Designing a minibinder against the ATP synthase epsilon chain

The target is the ATP synthase epsilon chain from Acidobacteriota: MNALKLEILTPEKAVLNEEVMQVELQGEYGRLGILPEHTSLIAKLDFGILEYTKADKEIKKILCGKGVLEINNNHMMVLVDSAEDPENIDVNRAEEAKKRAEERLKSKDSKIDTYRAELALKRAIQRIQFSKRK

The starting minibinder: ETSDFKMKKAAYKFLAKNKELKKDPDDYYEVLFLPVNKDKAYLVLRYDNGDAIFVLARKKKGNKYSIKKVKKEDYEKELEKEIEKYYNQ

This is the structural model for those sequences.
């Protein structure tokens, strides 16, 4: 079975560029499972855990933010807005982000600012929740 | 769209290489993507504290891409045009 080339980018850095045997991740409408030789695909990604299985069967996890993937010619390219080690989530920063977003929601007087504050709050809560799922 | 994805990828690579354009690498941000047409798009990094970075991606000949940081005003003018087009369709 041929390996799948998995590449993950954030605006911060190139996160991963490896050959893997399997990827499972959070799509907009549910979990997506990707094996080598998958047909071409473009899909929106939601916040969640990306799991990939290495050639030695070790499973690795990355907590990914929203984004998009493209699969073409056995190459899976993942563009996400964030990527963290789920074992090393900075809970203090996530709690601070939550508090800031809550303050913005209390003082918001525009539709766009409220929308942004709600997105920031959702993201912070999700990070805190994932930090506790152990 | 394939063109949109390639412009987004090029913008991600540009930002990843140019750390000086960003504040603390651990700061949380939202990524917003505004495709204007097949050859032009904006990408915005919006931080939780209200700061933002605006990037213009343009497709060039030969599947090459020009990526540069732009001002908030440039993005907002384009956003207003896109909103008006949406409501006038």

All structures and outcomes described here are computed predictions, and none has been verified by measurement.

Round 1. With D26N+Y29F+N49S, predicted binding was stronger. Binder loop residue 26 traded a backbone hydrogen bond to target Arg93 for a packing contact, and its neighbor Asp27 gained a salt bridge with target Arg100. Removing an acid may have let this loop settle differently against the basic helix. Binder Tyr29, in the first strand, had only grazed the target, and neither Phe29 nor loop residue 49 made a lasting contact. No single substitution could be credited, and all three entered the running best.

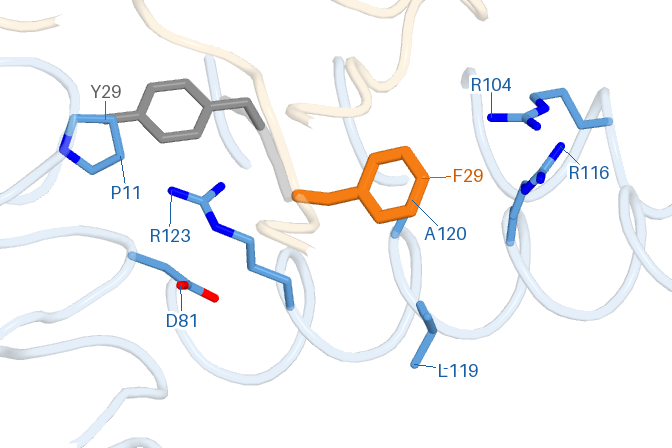
Y29F near target Pro11, Asp81 and Arg123, with the old side chain in gray, the new one in orange and target residues in blue. Only one of the repeated predictions is pictured each time, with dashes for its possible hydrogen bonds; only those that persist from model to model count as bonds in the text.

Round 2. A16V, in the binder's first helix, brought a predicted gain. Ala16 had touched target Lys13 and formed a backbone hydrogen bond with Pro11. Val16 lacked that bond in this model but rested against both residues, suggesting that a slightly larger nonpolar group fit well beside the proline ring. Binder Tyr12 also reached target Val80, and binder Glu30 paired with target Arg123. Val16 was kept.

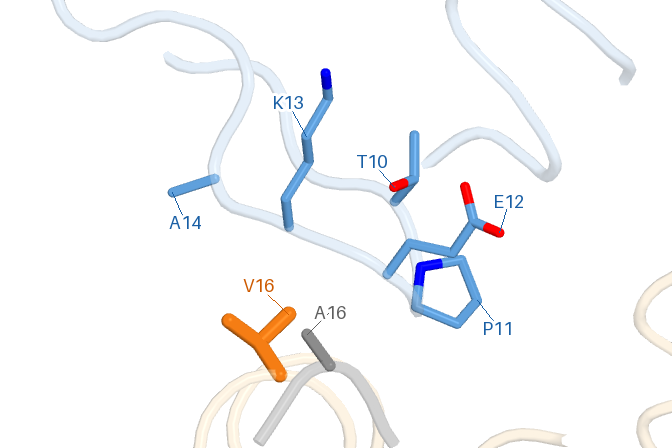
A16V beside target Pro11, Glu12 and Lys13.

Round 3. E1S+K8M+Y28D was a poorer predicted binder than the running best. Binder residue 1 still only brushed target Ile42, and Met8, in the first helix, kept the lysine's contacts with target Val68 and Leu79. The clearest change was in a binder loop, where Tyr28 had lain against target Arg93, Ala97 and Arg127. Asp28 formed salt bridges with the arginines but gave up Ala97, and binder Glu30 lost its pairing with target Arg123. The set was dropped.

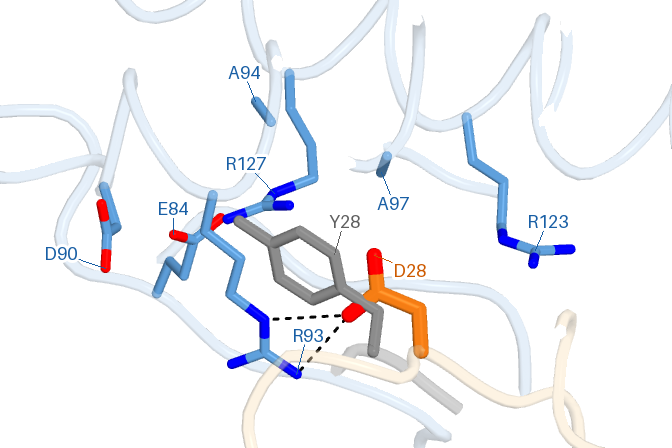
Y28D among target Arg93, Ala97 and Arg127.

Round 4. E1S+Y28D+L79K left predicted affinity about the same. Binder Ser1 remained at the fringe, Asp28 paired only with target Arg127, and the Glu30 salt bridge was lost again. The binder's own residue 79, in its second helix, had no stable contact with the target as leucine or lysine. The running best stood.

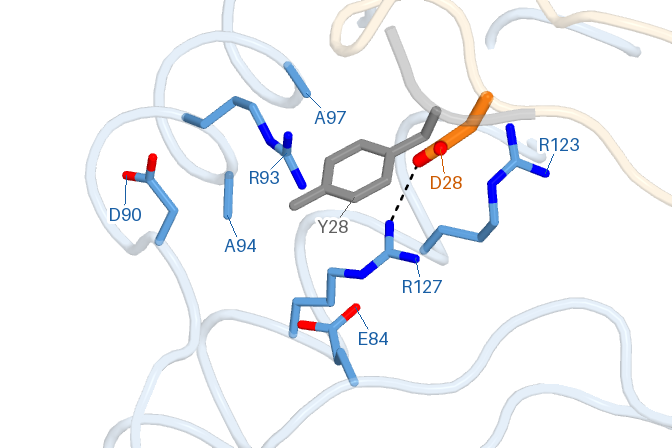
Y28D with target Arg93, Arg123 and Arg127 nearby.

Round 5. Y28D alone caused a large predicted loss and was discarded. Binder Asp28 again bridged to target Arg93 and Arg127, while binder Val31 lost a backbone hydrogen bond to target Asp81. Arginines offer flat faces and long aliphatic stems as well as charge, so a broad ring may suit this site better than a short acid. The contacts did not explain why the same substitution fared less badly in rounds 3 and 4.

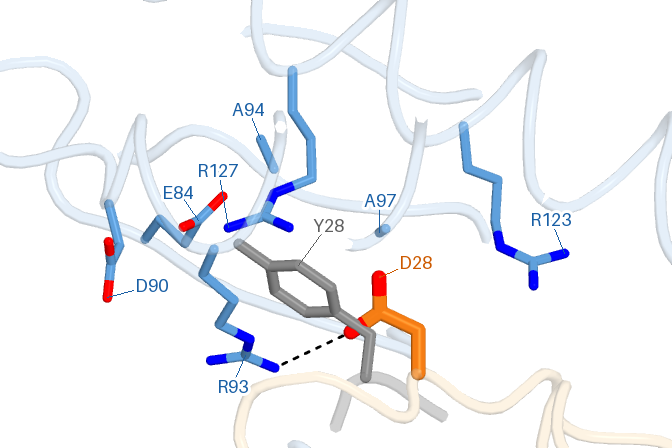
Y28D facing target Arg93, Ala94, Ala97 and Arg127.

Round 6. Predicted binding was much weaker with F5T+K9Y+D27R, and the model could no longer place the binder reliably. In the first helix, binder Phe5 had covered target Val68, Leu69, Glu70, Met77 and Leu79, with Lys9 also leaning on Met77 and Leu79. Threonine offers far less surface to this mostly nonpolar patch, and binder Arg27 would put positive charge near target Arg93 and Arg100. Any of the three substitutions could have contributed, and none was kept.

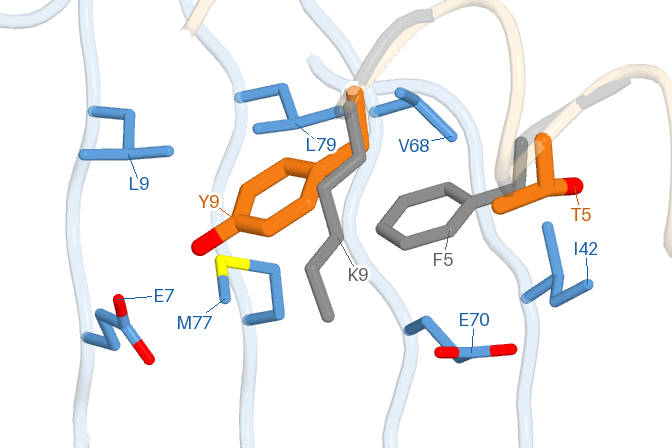
F5T+K9Y laid onto the earlier design's pose, near target Val68, Glu70, Met77 and Leu79.

Round 7. K71S decreased predicted affinity. This binder loop position made no persistent contact with the target before or after, so the interface offered no explanation. Lys71 stayed.

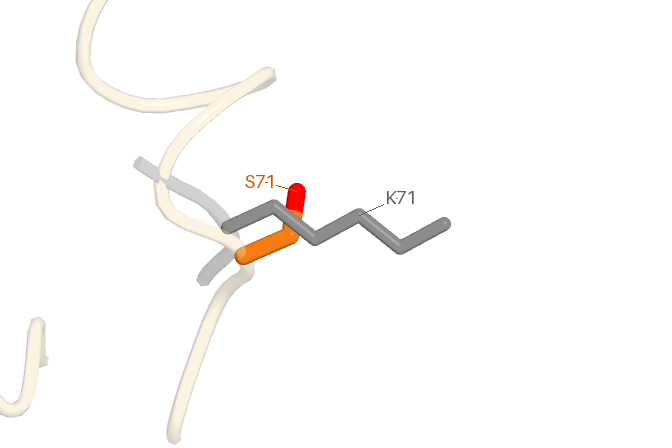
K71S, with no target residue close enough to be drawn.

Round 8. The modelled interface deteriorated sharply with V16L+L21F+N26A. Binder Leu16 reached further than valine, adding target Leu9 and Glu12, but Phe21 lost the contacts that Leu21 had made from its loop to target Pro11 and Glu12. Ala26 stayed against target Arg93 without the backbone hydrogen bond to Arg100 that Asn26 had by then acquired. The larger side chains may have crowded the area around Pro11, and new polar contacts elsewhere did not compensate. The variant was set aside.

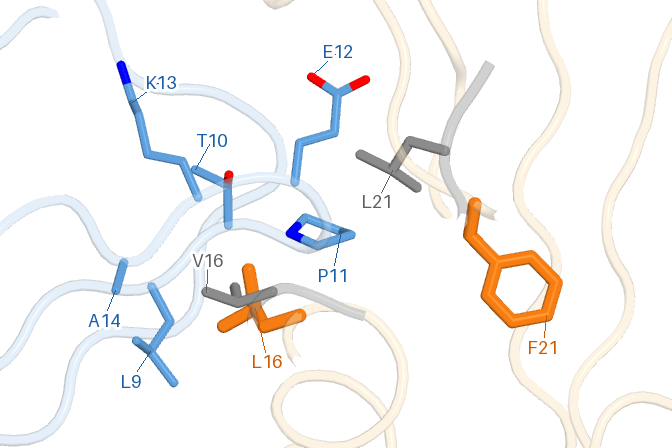
V16L+L21F beside target Leu9, Pro11, Glu12 and Lys13.

Round 9. E1D+F5H+K8R made a far poorer predicted binder. The pose shifted, and binder His5 hydrogen-bonded to target Glu70 and touched Asn72, abandoning Val68, Leu69, Met77 and Leu79. Binder Arg8 merely skimmed Glu70, and Asp1 drifted out of contact. The more polar helix face seems to have exchanged a nonpolar seat for a less useful polar one, so the running best was unchanged.

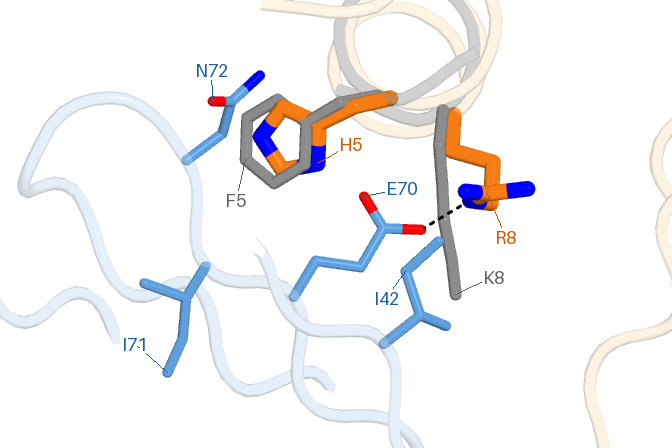
F5H+K8R near target Ile42, Glu70 and Asn72, with the old binder laid onto the new pose.

Round 10. E1Q+Y12S+L45M led to a large predicted loss, with no dependable binding geometry. Binder Tyr12 had stretched from the first helix across target Leu9, Thr10, Pro11, Leu79 and Val80, while Leu45, in the binder's second strand, also met Pro11. Since serine could not fill the ring's space and residue 1 was peripheral, Y12S was the likeliest cause, though it was not isolated. All three were dropped.

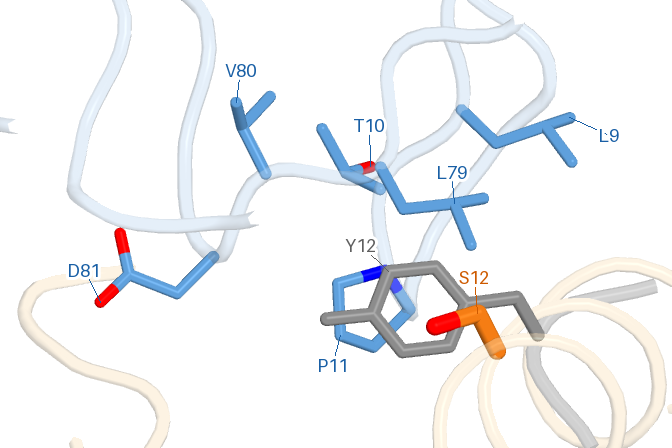
Y12S near target Leu9, Thr10, Pro11, Leu79 and Val80.

Round 11. After K13E, predicted affinity decreased steeply and the binder's placement became uncertain. Binder Lys13, in the first helix, had rested on target Leu9. Glutamate has a shorter nonpolar stem, and the reversed charge might also be unwelcome near the acidic residues of that target segment. The modest original contact did not fully explain so large an effect. Lysine was retained.

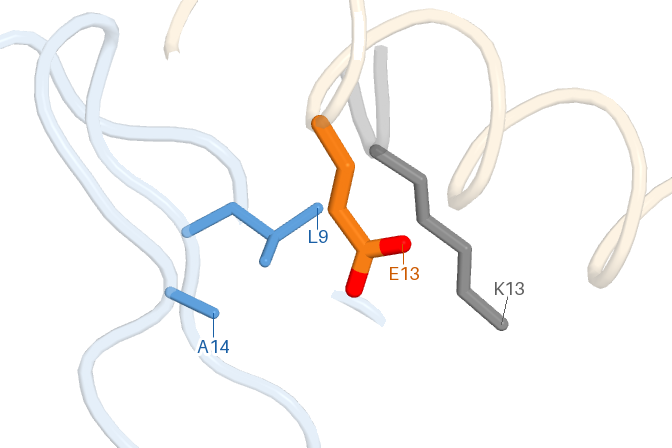
K13E next to target Leu9 and Ala14.

Round 12. Y12F+V16K+N26D gave much weaker predicted binding, and no trustworthy pose emerged. Binder Phe12 kept the ring but lacked the hydroxyl, while Lys16 put a long, charged chain where valine had sat against target Pro11 and Lys13. Asp26 restored the starting residue near target Arg93. Repulsion from the target lysine was plausible, but the effects could not be separated, and the set was not kept.

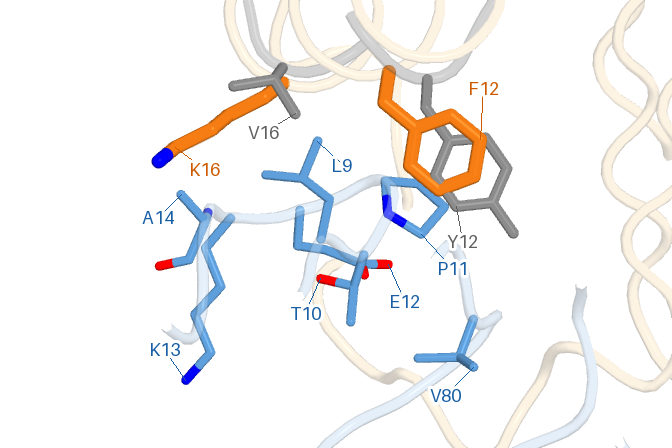
Y12F+V16K beside target Leu9, Pro11, Lys13 and Val80.

Round 13. With F5I+E30Y+R46W, the modelled interface deteriorated. Binder Ile5 kept target Val68 and Glu70 and added Ile42, but lost Leu69, Met77 and Leu79, suggesting that a branched chain could not cover the patch as the ring had. In the binder's strands, Tyr30 replaced a salt bridge to target Arg123 with packing against Arg116, Leu119 and Arg123, and Trp46 removed a positive charge beside target Arg116. That relief looked sensible, but any benefit was outweighed and the variant was discarded.

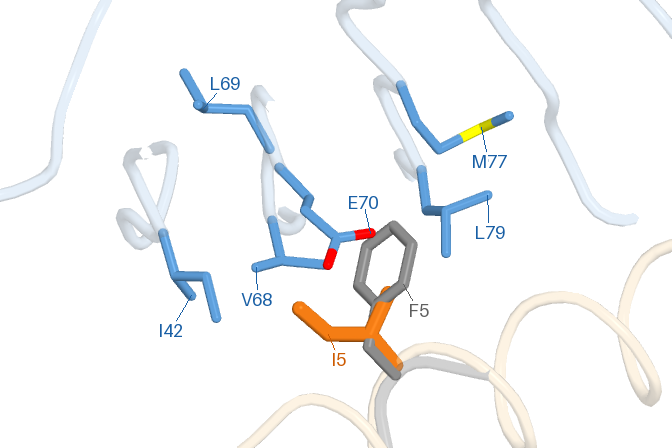
F5I near target Ile42, Val68, Glu70, Met77 and Leu79.

Round 14. E1S+K8M+A57I increased predicted affinity. Binder Met8 touched target Val68 and Leu79 as lysine had, but without bringing a charge to these nonpolar residues. Ser1 stayed marginal, and Ile57, in the binder's third strand, had no lasting target contact, so any effect was presumably indirect. Binder Val16 regained the backbone hydrogen bond to target Pro11, and binder Lys22 took over from Leu21 against target Pro11 and Glu12. The individual contributions were unresolved, and all three joined the running best.

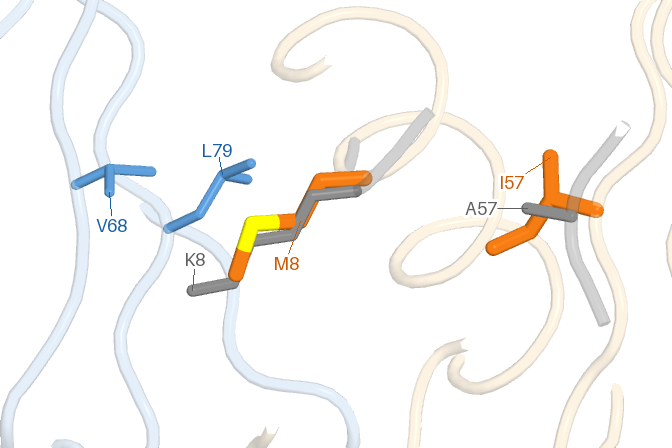
K8M+A57I, shown with target Val68 and Leu79.

Round 15. Y12E produced a far poorer predicted binder, whose position the model could not settle. The substitution removed the binder ring spanning target Leu9, Pro11, Leu79 and Val80 and offered a carboxylate to this largely nonpolar surface. As a lone change, it supported the suspicion from round 10 that Tyr12 was an anchor. The tyrosine stayed.

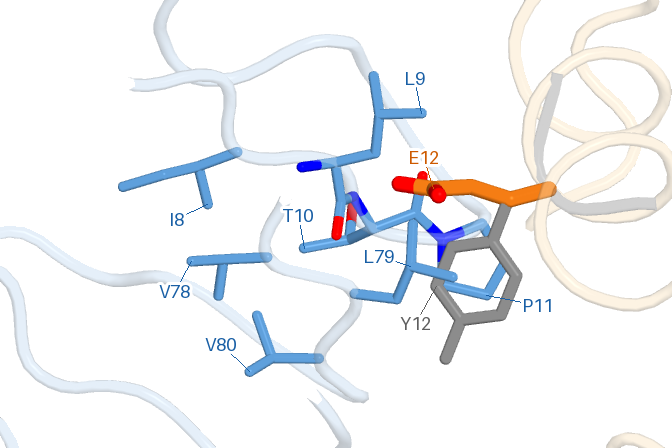
Y12E laid onto the earlier design's pose, among target Leu9, Pro11, Leu79 and Val80.

Round 16. Predicted binding was weaker with V16F+P25K+Y28E. Binder Phe16 kept the backbone bond to target Pro11 but spread its packing to Leu9, Glu12, Lys13 and Ala14. In the binder loop, Lys25 paired with target Glu12, and Glu28 with target Arg123 and Arg127. The price was the contact of Tyr28 with target Arg93 and Ala97, and a hydrogen bond it had by then formed with Glu84. As in round 5, new salt bridges apparently did not replace the ring, although the other substitutions may have mattered too. None was carried forward.

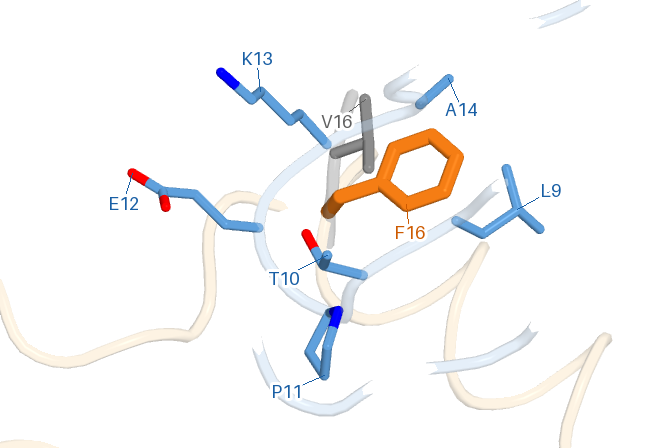
V16F beside target Leu9, Pro11, Glu12, Lys13 and Ala14.

Round 17. F29T resulted in a large predicted loss. Although binder Phe29 had no regular partner in round 1, in the running best it lay against target Pro11, Glu12 and Asp81. Thr29 gave up those contacts for a backbone hydrogen bond to target Arg123, and binder Pro25 and Asn26 lost their backbone bonds to target Arg93. The ring probably both filled space and steadied the preceding loop, and it was retained.

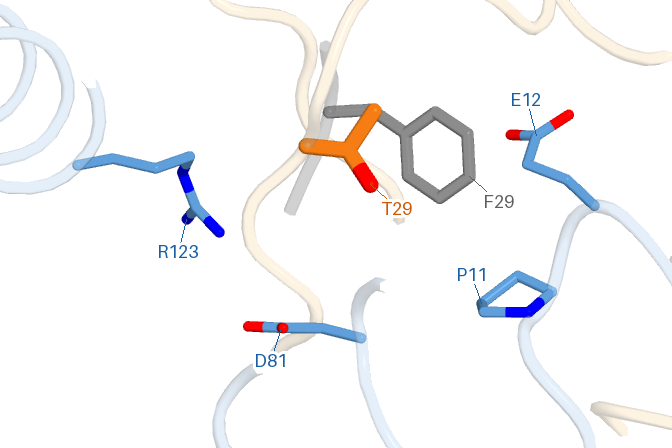
F29T near target Pro11, Glu12, Asp81 and Arg123.

The best design overall came from round 14 and carried E1S+K8M+A16V+D26N+Y29F+N49S+A57I. It was a far better predicted binder than the start, with a confidently modelled interface.

Its sequence: STSDFKMMKAAYKFLVKNKELKKDPNDYFEVLFLPVNKDKAYLVLRYDSGDAIFVLIRKKKGNKYSIKKVKKEDYEKELEKEIEKYYNQ

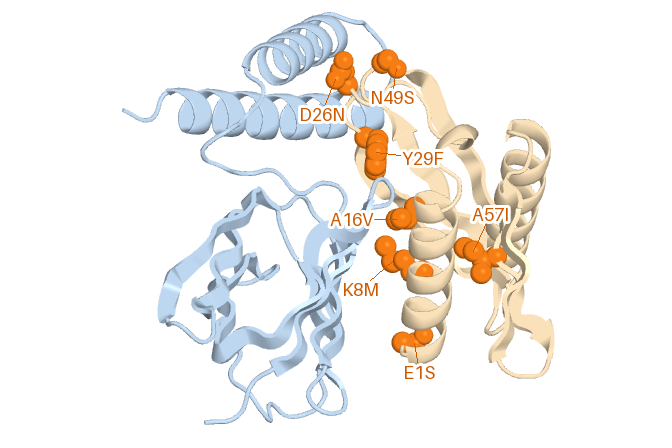
The final complex, with the target in pale blue, the binder in pale orange and side chains that differ from the start as orange spheres.

The predictions favor a binder whose first helix covers the target's nonpolar strand surface. Phe5 suits the patch around target Val68, Met77 and Leu79, and Tyr12 spans from target Leu79 to Pro11. Methionine or lysine can fill binder position 8, while Lys9 and Lys13 lie against the target's strands. Around target Pro11, the models favor a compact nonpolar valine at binder position 16 and an aromatic ring at 29, supported by binder Leu15, Val31 and Leu45.

Along the target's arginine-rich helices, the predictions favor tyrosine at binder position 28, backbone hydrogen bonds from the preceding loop to target Arg93, and acids at binder positions 27 and 30 for salt bridges. They argue against acids at binder positions 12, 13 and 28 and against threonine at 29. Replacing Phe5 or enlarging Val16 also looks unfavorable, though those changes were tried only in combination. Above all, the models disfavor giving up a well-seated aromatic ring to gain a salt bridge or hydrogen bond.